Minibinder mutations against a DUF1877 domain-containing protein

A tryptophan on one of the target's helices was the most distinctive residue of this site, which also held a tyrosine and several acidic side chains. The target was a DUF1877 domain-containing protein from Actinomycetes, and the binder was an 88-residue miniprotein. All structures and binding effects here were computed and would need to be confirmed by experiment.

Target sequence: MSVITTYVRLRPDELAELRGLLVESPAEALEYADDLRMDDRGMDSGKAWDGLRHLLAKLAPPVDVISGGEPLTAGAWSADAPRLLTAEQVTAAAHFLSGTPFTSLARHYDPAELTLANVYPEAIWDEDWALEYLEDSYGNLVALFQAAAAGNEPIILWKS

Starting binder: KKLKEKKKIKKFLEERKPDLKKPGMGEKFLEKVLSNPGITEEVKKMAKDLIENGEIEINEEDEEDEDDDEEIARLEAAKPHLRDILPF

Structure prediction before any mutation:
Amino acid sequence: MSVITTYVRLRPDELAELRGLLVESPAEALEYADDLRMDDRGMDSGKAWDGLRHLLAKLAPPVDVISGGEPLTAGAWSADAPRLLTAEQVTAAAHFLSGTPFTSLARHYDPAELTLANVYPEAIWDEDWALEYLEDSYGNLVALFQAAAAGNEPIILWKS
Amino acid sequence: KKLKEKKKIKKFLEERKPDLKKPGMGEKFLEKVLSNPGITEEVKKMAKDLIENGEIEINEEDEEDEDDDEEIARLEAAKPHLRDILPF
């Protein structure tokens, strides 16, 4: 079973709208989030999420941008319930990420360790392209958090 | 609703374009897509367009009619199939 992580930044009024939709219909809430994503307000980390989580954890980040935040609702709208990073958490994360070049993550990149720790996806850590894949996804993640912080916006994230 | 699902699939594929351009990746991906019976011919064409031409074109004028529920369901199911095929 494949798992990807999706992120969307949104304004406080859009978050309020989403919360209302979640009470009435998780399917409509997901559609609303998809619409925002289609409007260049999101990013798809693909299967890079667990590798990035593993490497970032070694750097003592102030916020876990992969698995952190709080559940937005008790019920899942896809594989899992969406999680909320508040505007304050996003700002703290963006400051950390902006000061943390990928080379800081790459120093901890060890395919054997990732494999032994069962970091998802298990099959890629022997591949020559895996590190560059993490680097590209990290760049996109940093850009999203920077844009959100600039607008004082929360971010929602979910696995699907 | 049909057009909206096509646009979601296009975005999903385009986000993976840099990884698909790595040596050997596009060819392996396209082979698996074209041989997958769970993927519609339209999605197969999108994948082929991306790998061979670097671009995917969707005709937005096709959203005029109410679509077959089965066709929409097959489009919705295409993304999980694509996720399983892709290592990223």
């Amino acid at each position: 079973m494949s798992v990807i992580t999706t992120y969307v930044r949104l304004r406080p009024d859009e978050l309020a709208e989403l919360r209302g939709l979640l009470v009435e219909s998780p399917a409509e809430a997901l559609e609303y989030a998809d619409d925002l994503r289609m409007d260049d307000r999101g990013m798809d980390s693909g299967k890079a999420w667990d590798g990035l989580r593993h490497l970032l954890a070694k750097l003592a980040p102030p916020v876990d941008v992969i698995s952190g935040g709080e559940p937005l609702t008790a019920g899942a709208w896809s594989a899992d319930a969406p999680r909320l990073l508040t505007a304050e958490q996003v700002t703290a994360a963006a400051h950390f990420l902006s000061g943390t070049p990928f080379t800081s993550l790459a120093r901890h990149y060890d395919p054997a360790e990732l494999t032994l720790a069962n970091v998802y996806p298990e099959a890629i850590w022997d591949e020559d392209w895996a590190l560059e894949y993490l680097e590209d996804s990290y760049g996109n993640l940093v850009a999203l958090f920077q844009a959100a912080a600039a607008g004082n916006e929360p971010i929602i994230l979910w696995k699907s | 609703k049909k057009l909206k699902e096509k646009k979601k699939i296009k975005k999903f594929l385009e986000e993976r374009k840099p990884d698909l351009k790595k040596p050997g990746m596009g060819e392996k991906f396209l082979e698996k897509v074209l041989s997958n019976p769970g993927i519609t011919e339209e999605v197969k064409k999108m994948a082929k367009d991306l790998i061979e031409n670097g671009e995917i074109e969707i005709n937005e004028e096709d959203e005029e009619d109410e679509d077959d529920d089965e066709e929409i369901a097959r489009l919705e199911a295409a993304k999980p199939h694509l996720r399983d095929i892709l290592p990223f």

The binder's first helix ran from target E31, D34 and D35 past R37 and D44 to Y133. Its fourth helix and tail met target S2, K47 and the tryptophan, W129. Each mutant was compared with the parent, meaning the best design up to that point.

The K4I, F88H mutant was predicted to bind far more weakly and had no reliable docked structure. In the first helix, K4 had formed salt bridges with target E31 and D35, which isoleucine cannot do. The terminal F88 had rested against target W129 and Y133, where histidine would offer a smaller, more polar ring. Either loss could have been responsible.

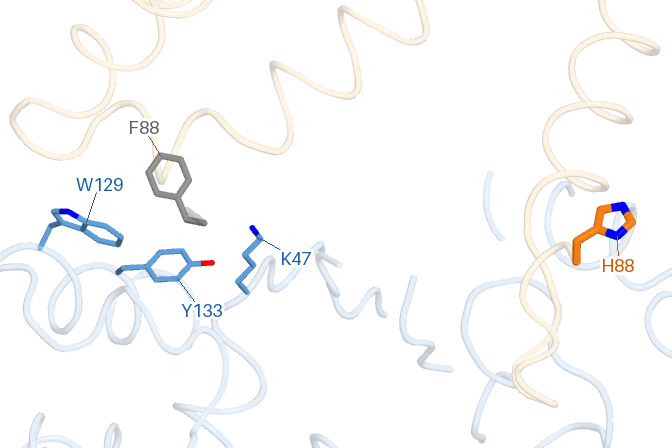
F88H overlaid on the parent's pose near target K47, W129 and Y133, with the old side chain gray, the new one orange and target residues blue. Only one of the repeated predictions is pictured each time, with dashes for its possible hydrogen bonds; the text counts only contacts that most of the models share.

P18K made predicted binding stronger. The proline, in the first helix, had made no lasting contact, whereas the lysine lay against target D136 and formed salt bridges with it and E132. A positive charge beside these acids probably explained the gain, and this mutant became the parent.

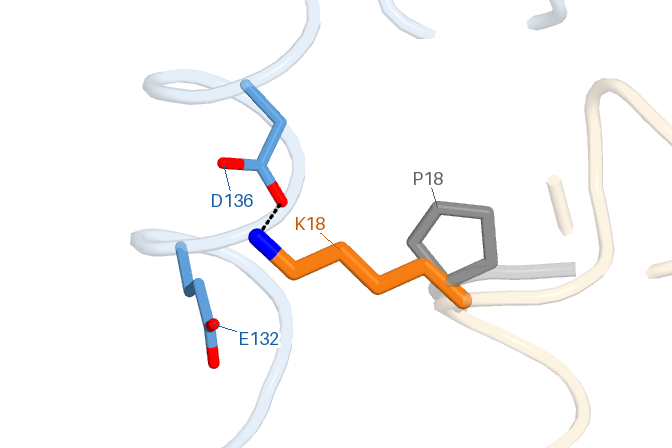
P18K with target E132 and D136.

K8R was predicted to be tolerated, with no clear gain. This first-helix lysine had packed and paired with target D34. Arginine paired with D35 instead and leaned on M38, apparently trading one acidic partner for another. The parent was kept.

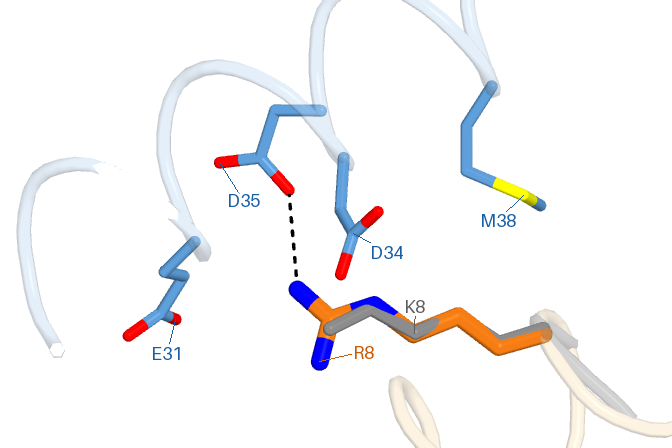
K8R with target E31, D34, D35 and M38.

Together, E15T and R83K were predicted to be advantageous, and both were carried forward. E15, in the first helix, had formed a salt bridge with target R37 but sat close to the like charge of D44. Threonine gave up the bridge and packed against D44, plausibly relieving repulsion. In the fourth helix, K83 kept the arginine's backbone hydrogen bonds to target S2 and K47 and added one to the backbone of S160. This mutant alone could not separate the two effects.

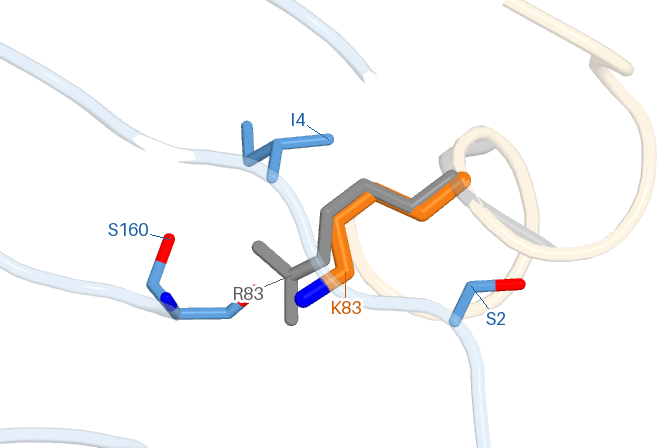
R83K with target S2, I4 and S160.

With E5L and R16K, both in the first helix, predicted binding was weaker, so the parent stayed. Leucine removed a negative charge near target E31 but found no partner. R16 had formed a salt bridge with target D44, while the shorter lysine only grazed G46, and binder T15 also lost its packing on D44. Losing hold of that aspartate was the likelier cause.

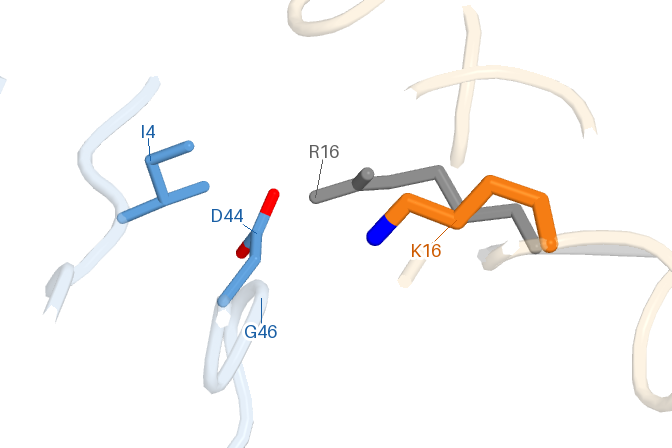
R16K with target I4, D44 and G46.

The combination K18F, K22V, D84A and F88L was predicted to be severely damaging, and no dependable complex emerged. It removed the K18 salt bridges to target E132 and D136 and the hydrogen bond from D84, in the fourth helix, to target S2. It also shrank loop residues K22 and F88, which had both lain against target W129. The damage could not be assigned to any one mutation.

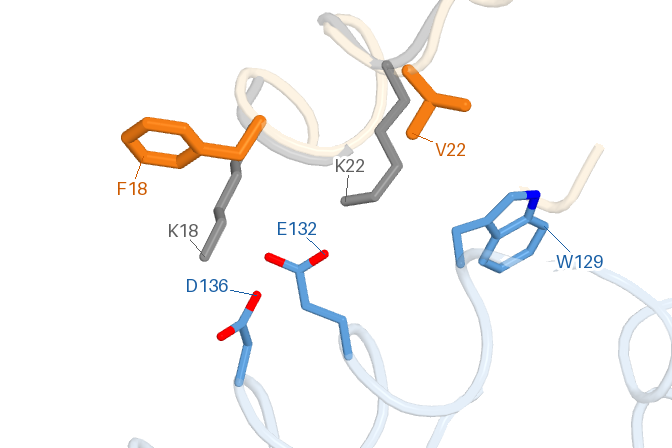
K18F and K22V overlaid on the parent's pose, with target W129, E132 and D136.

A mutant carrying E5R, D19N, K79R and P87S was predicted to bind much worse, with its placement uncertain. E5 and D19, in the first helix, had sat near target E31 and D136, so removing their negative charges looked benign. K79, in the fourth helix, had only brushed target I4. In the tail, P87 had packed on target W129, and serine may have cost both that contact and the proline's rigidity, though this was not tested alone.

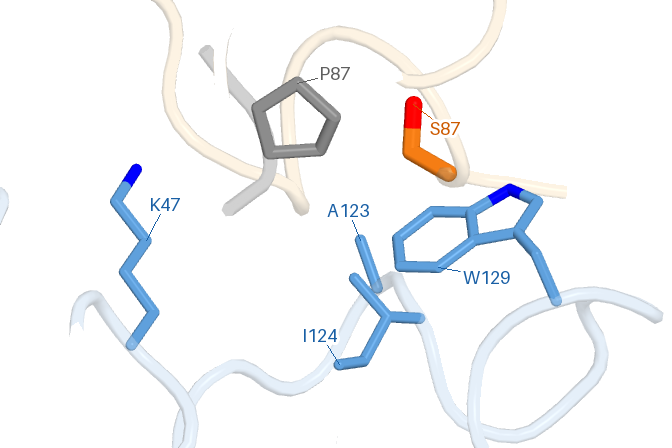
P87S overlaid on the parent's pose, with target K47, A123, I124 and W129.

For K8L, F12D, K18S and K22L, predicted binding was far weaker, and the binder could not be placed with confidence. K8 had paired with target E31 and D34, K18 had paired with E132 and D136, and K22 had packed on W129. The mutant stripped all three positive charges from a binder facing an acidic surface. It also put an aspartate in the first helix where F12 had lightly touched target I4 and D44, possibly adding repulsion.

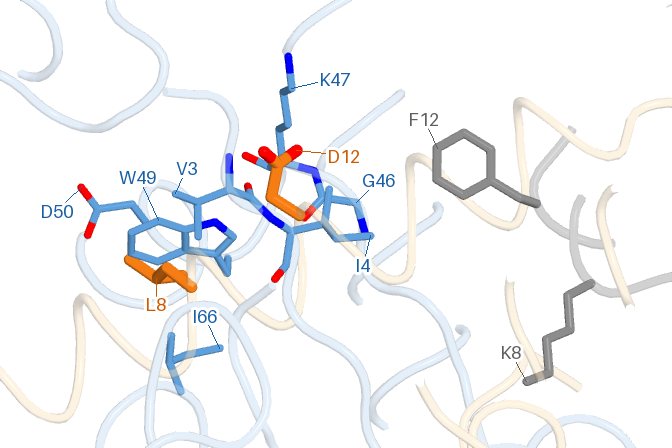
K8L and F12D overlaid on the parent's pose, with target V3, I4, G46, K47, W49, D50 and I66.

K4R, K83P, L86A and F88H were jointly predicted to be very harmful, leaving no trustworthy binding mode. K4R kept the charge that had paired with target E31 and D35. The other mutations fell at the far end of the chain, where the backbones of K83 and L86 had hydrogen-bonded to target K47 and F88 had met W129 and Y133. Proline may have distorted the fourth helix, and histidine again replaced the hydrophobic terminal ring.

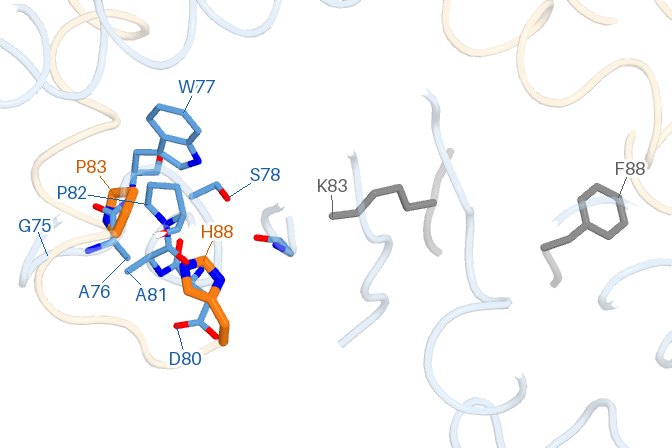
K83P and F88H overlaid on the parent's pose, with target G75 to S78, D80 to P82 and K159.

The mutant with K8R, D19Y, E64A and A78S was predicted to bind more tightly and became the parent. D19 had packed on target Y133 while sitting near the like charge of D136. Tyrosine spread across target W129, E132 and Y133, hydrogen-bonding to D136 and to the backbones of E132 and Y133. R8 bridged target D34 and D35 and packed on M38. Position 64, in a loop, and position 78, in the fourth helix, made no steady contact before or after. Since K8R alone had been neutral, D19Y was the likeliest source of the gain, although it was not isolated.

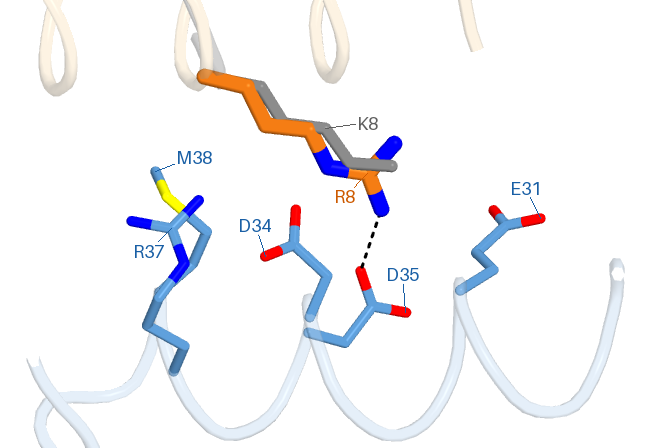
K8R with target E31, D34, D35, R37 and M38.

Combining K4R, R8E, K18E and L86R was predicted to be highly damaging and gave no credible complex. R8 had paired with target D34 and D35, and K18 with E132 and D136, so both charge reversals would have set acid against acid. L86R also added a positive charge where the binder's backbone met target K47, while K4R preserved the charge facing E31 and D35. Repulsion was a reasonable explanation, but individual effects were unresolved.

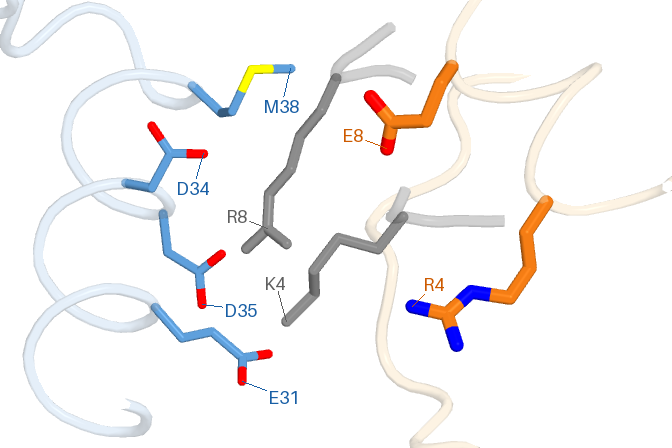
R8E and K4R overlaid on the parent's pose, with target E31, D34, D35 and M38.

K22R with D68S was predicted to be harmless but no improvement, and was not kept. Arginine still lay on target W129 and moved the salt bridge from E132 to D128, while binder Y19 lost its packing on E132. Loop position 68 had no steady target contact in either form. A long basic side chain of either kind seemed to suit position 22.

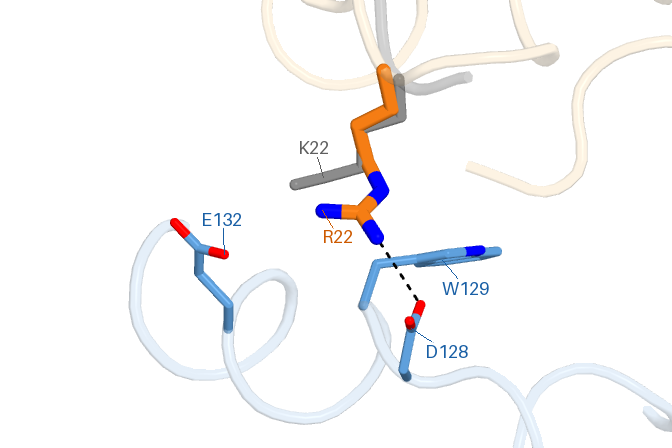
K22R with target D128, W129 and E132.

The reversion K83R left predicted binding essentially unchanged, and lysine stayed. Arginine retained the backbone hydrogen bonds to target S2 and K47 and packed on I4 and S160, in place of the lysine's packing on S2 and hydrogen bond to S160. This suggested that the earlier gain from E15T and R83K had come mainly from E15T.

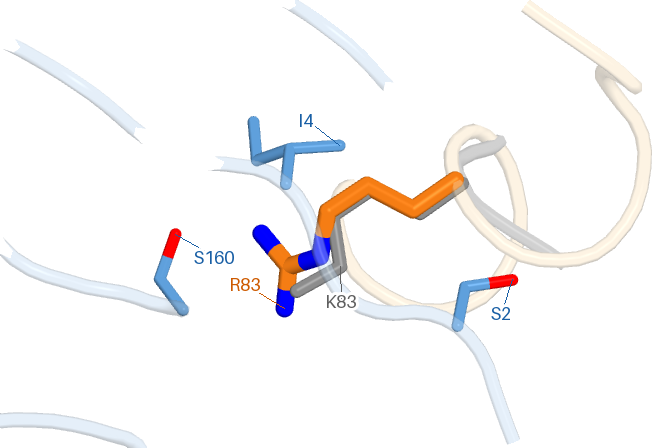
K83R with target S2, I4 and S160.

The K18L, Y19A mutant was predicted to bind worse and was dropped. Neither new side chain held a contact with the target. The lysine's salt bridges to target E132 and D136 disappeared, as did the tyrosine's hydrogen bonds and its packing on W129, E132 and Y133. This supported the value of the pair without showing which mattered more.

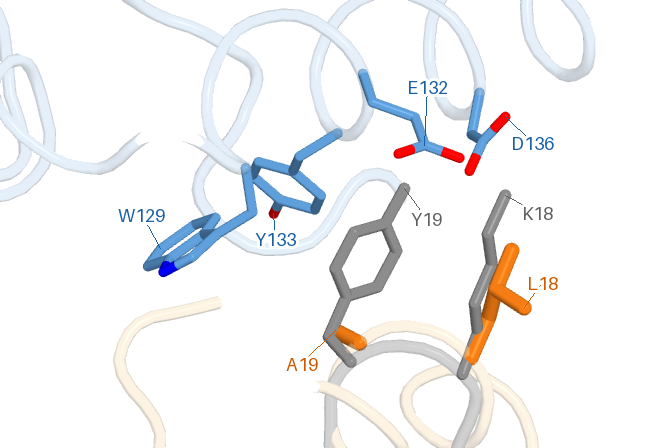
Y19A and K18L with target W129, E132, Y133 and D136.

K83Q and D84N together were predicted to be tolerated, without displacing the parent. Glutamine preserved the backbone hydrogen bonds to target S2 and K47 and also bonded to the S2 side chain and the backbones of S2 and S160. Asparagine lost the aspartate's hydrogen bond and only skimmed S2 and K47. Position 83 thus appeared not to need a charge, though a gain there could have masked a loss at 84.

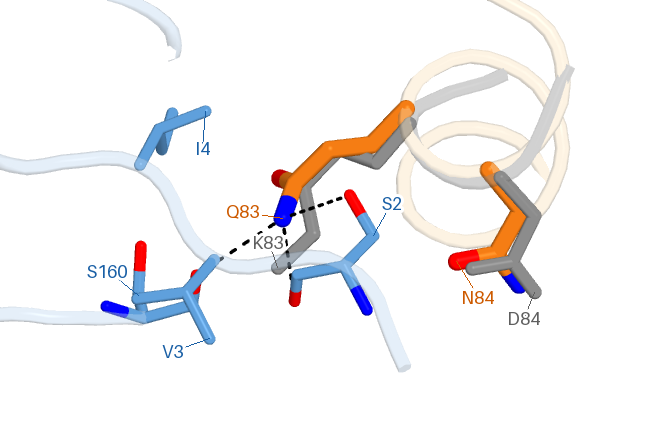
K83Q and D84N with target S2, V3, I4 and S160.

The best design overall carried K8R, E15T, P18K, D19Y, E64A, A78S and R83K. It was predicted to bind far better than the starting binder, with a confidently modelled interface.

Final binder: KKLKEKKRIKKFLETRKKYLKKPGMGEKFLEKVLSNPGITEEVKKMAKDLIENGEIEINEEDEADEDDDEEIARLEASKPHLKDILPF

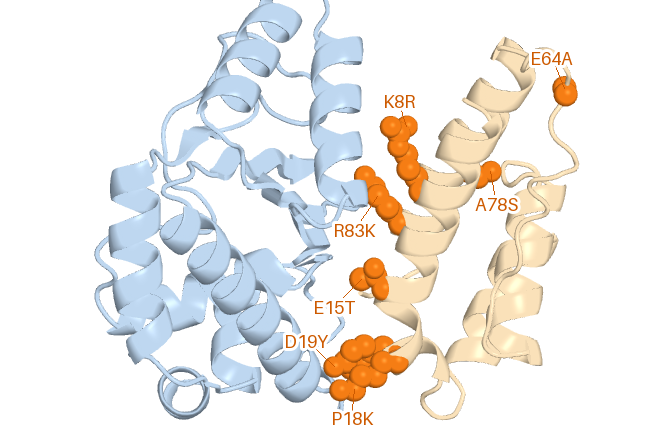
The final complex, with the target pale blue, the binder pale orange and side chains that differ from the start as orange spheres.

Overall, the predictions favored positive charges along the binder's first helix: K4 and a lysine or arginine at 8 facing target E31, D34 and D35, R16 reaching D44, and K18 facing E132 and D136. They also favored neutral residues in place of acids near target D44 and D136, namely threonine at 15 and tyrosine at 19. Target W129 and Y133 were best covered by binder Y19, a long basic residue at 22, M25, P87 and F88, although the evidence for the tail came only from combined mutations. Position 83 accepted lysine, arginine or glutamine, all of which kept the backbone bonded to target S2 and K47. The changes to avoid, each seen only in combination, were removing or reversing the positive charges, shortening R16, placing an acid at 12 or a proline at 83, and replacing P87 or F88 with smaller or more polar residues.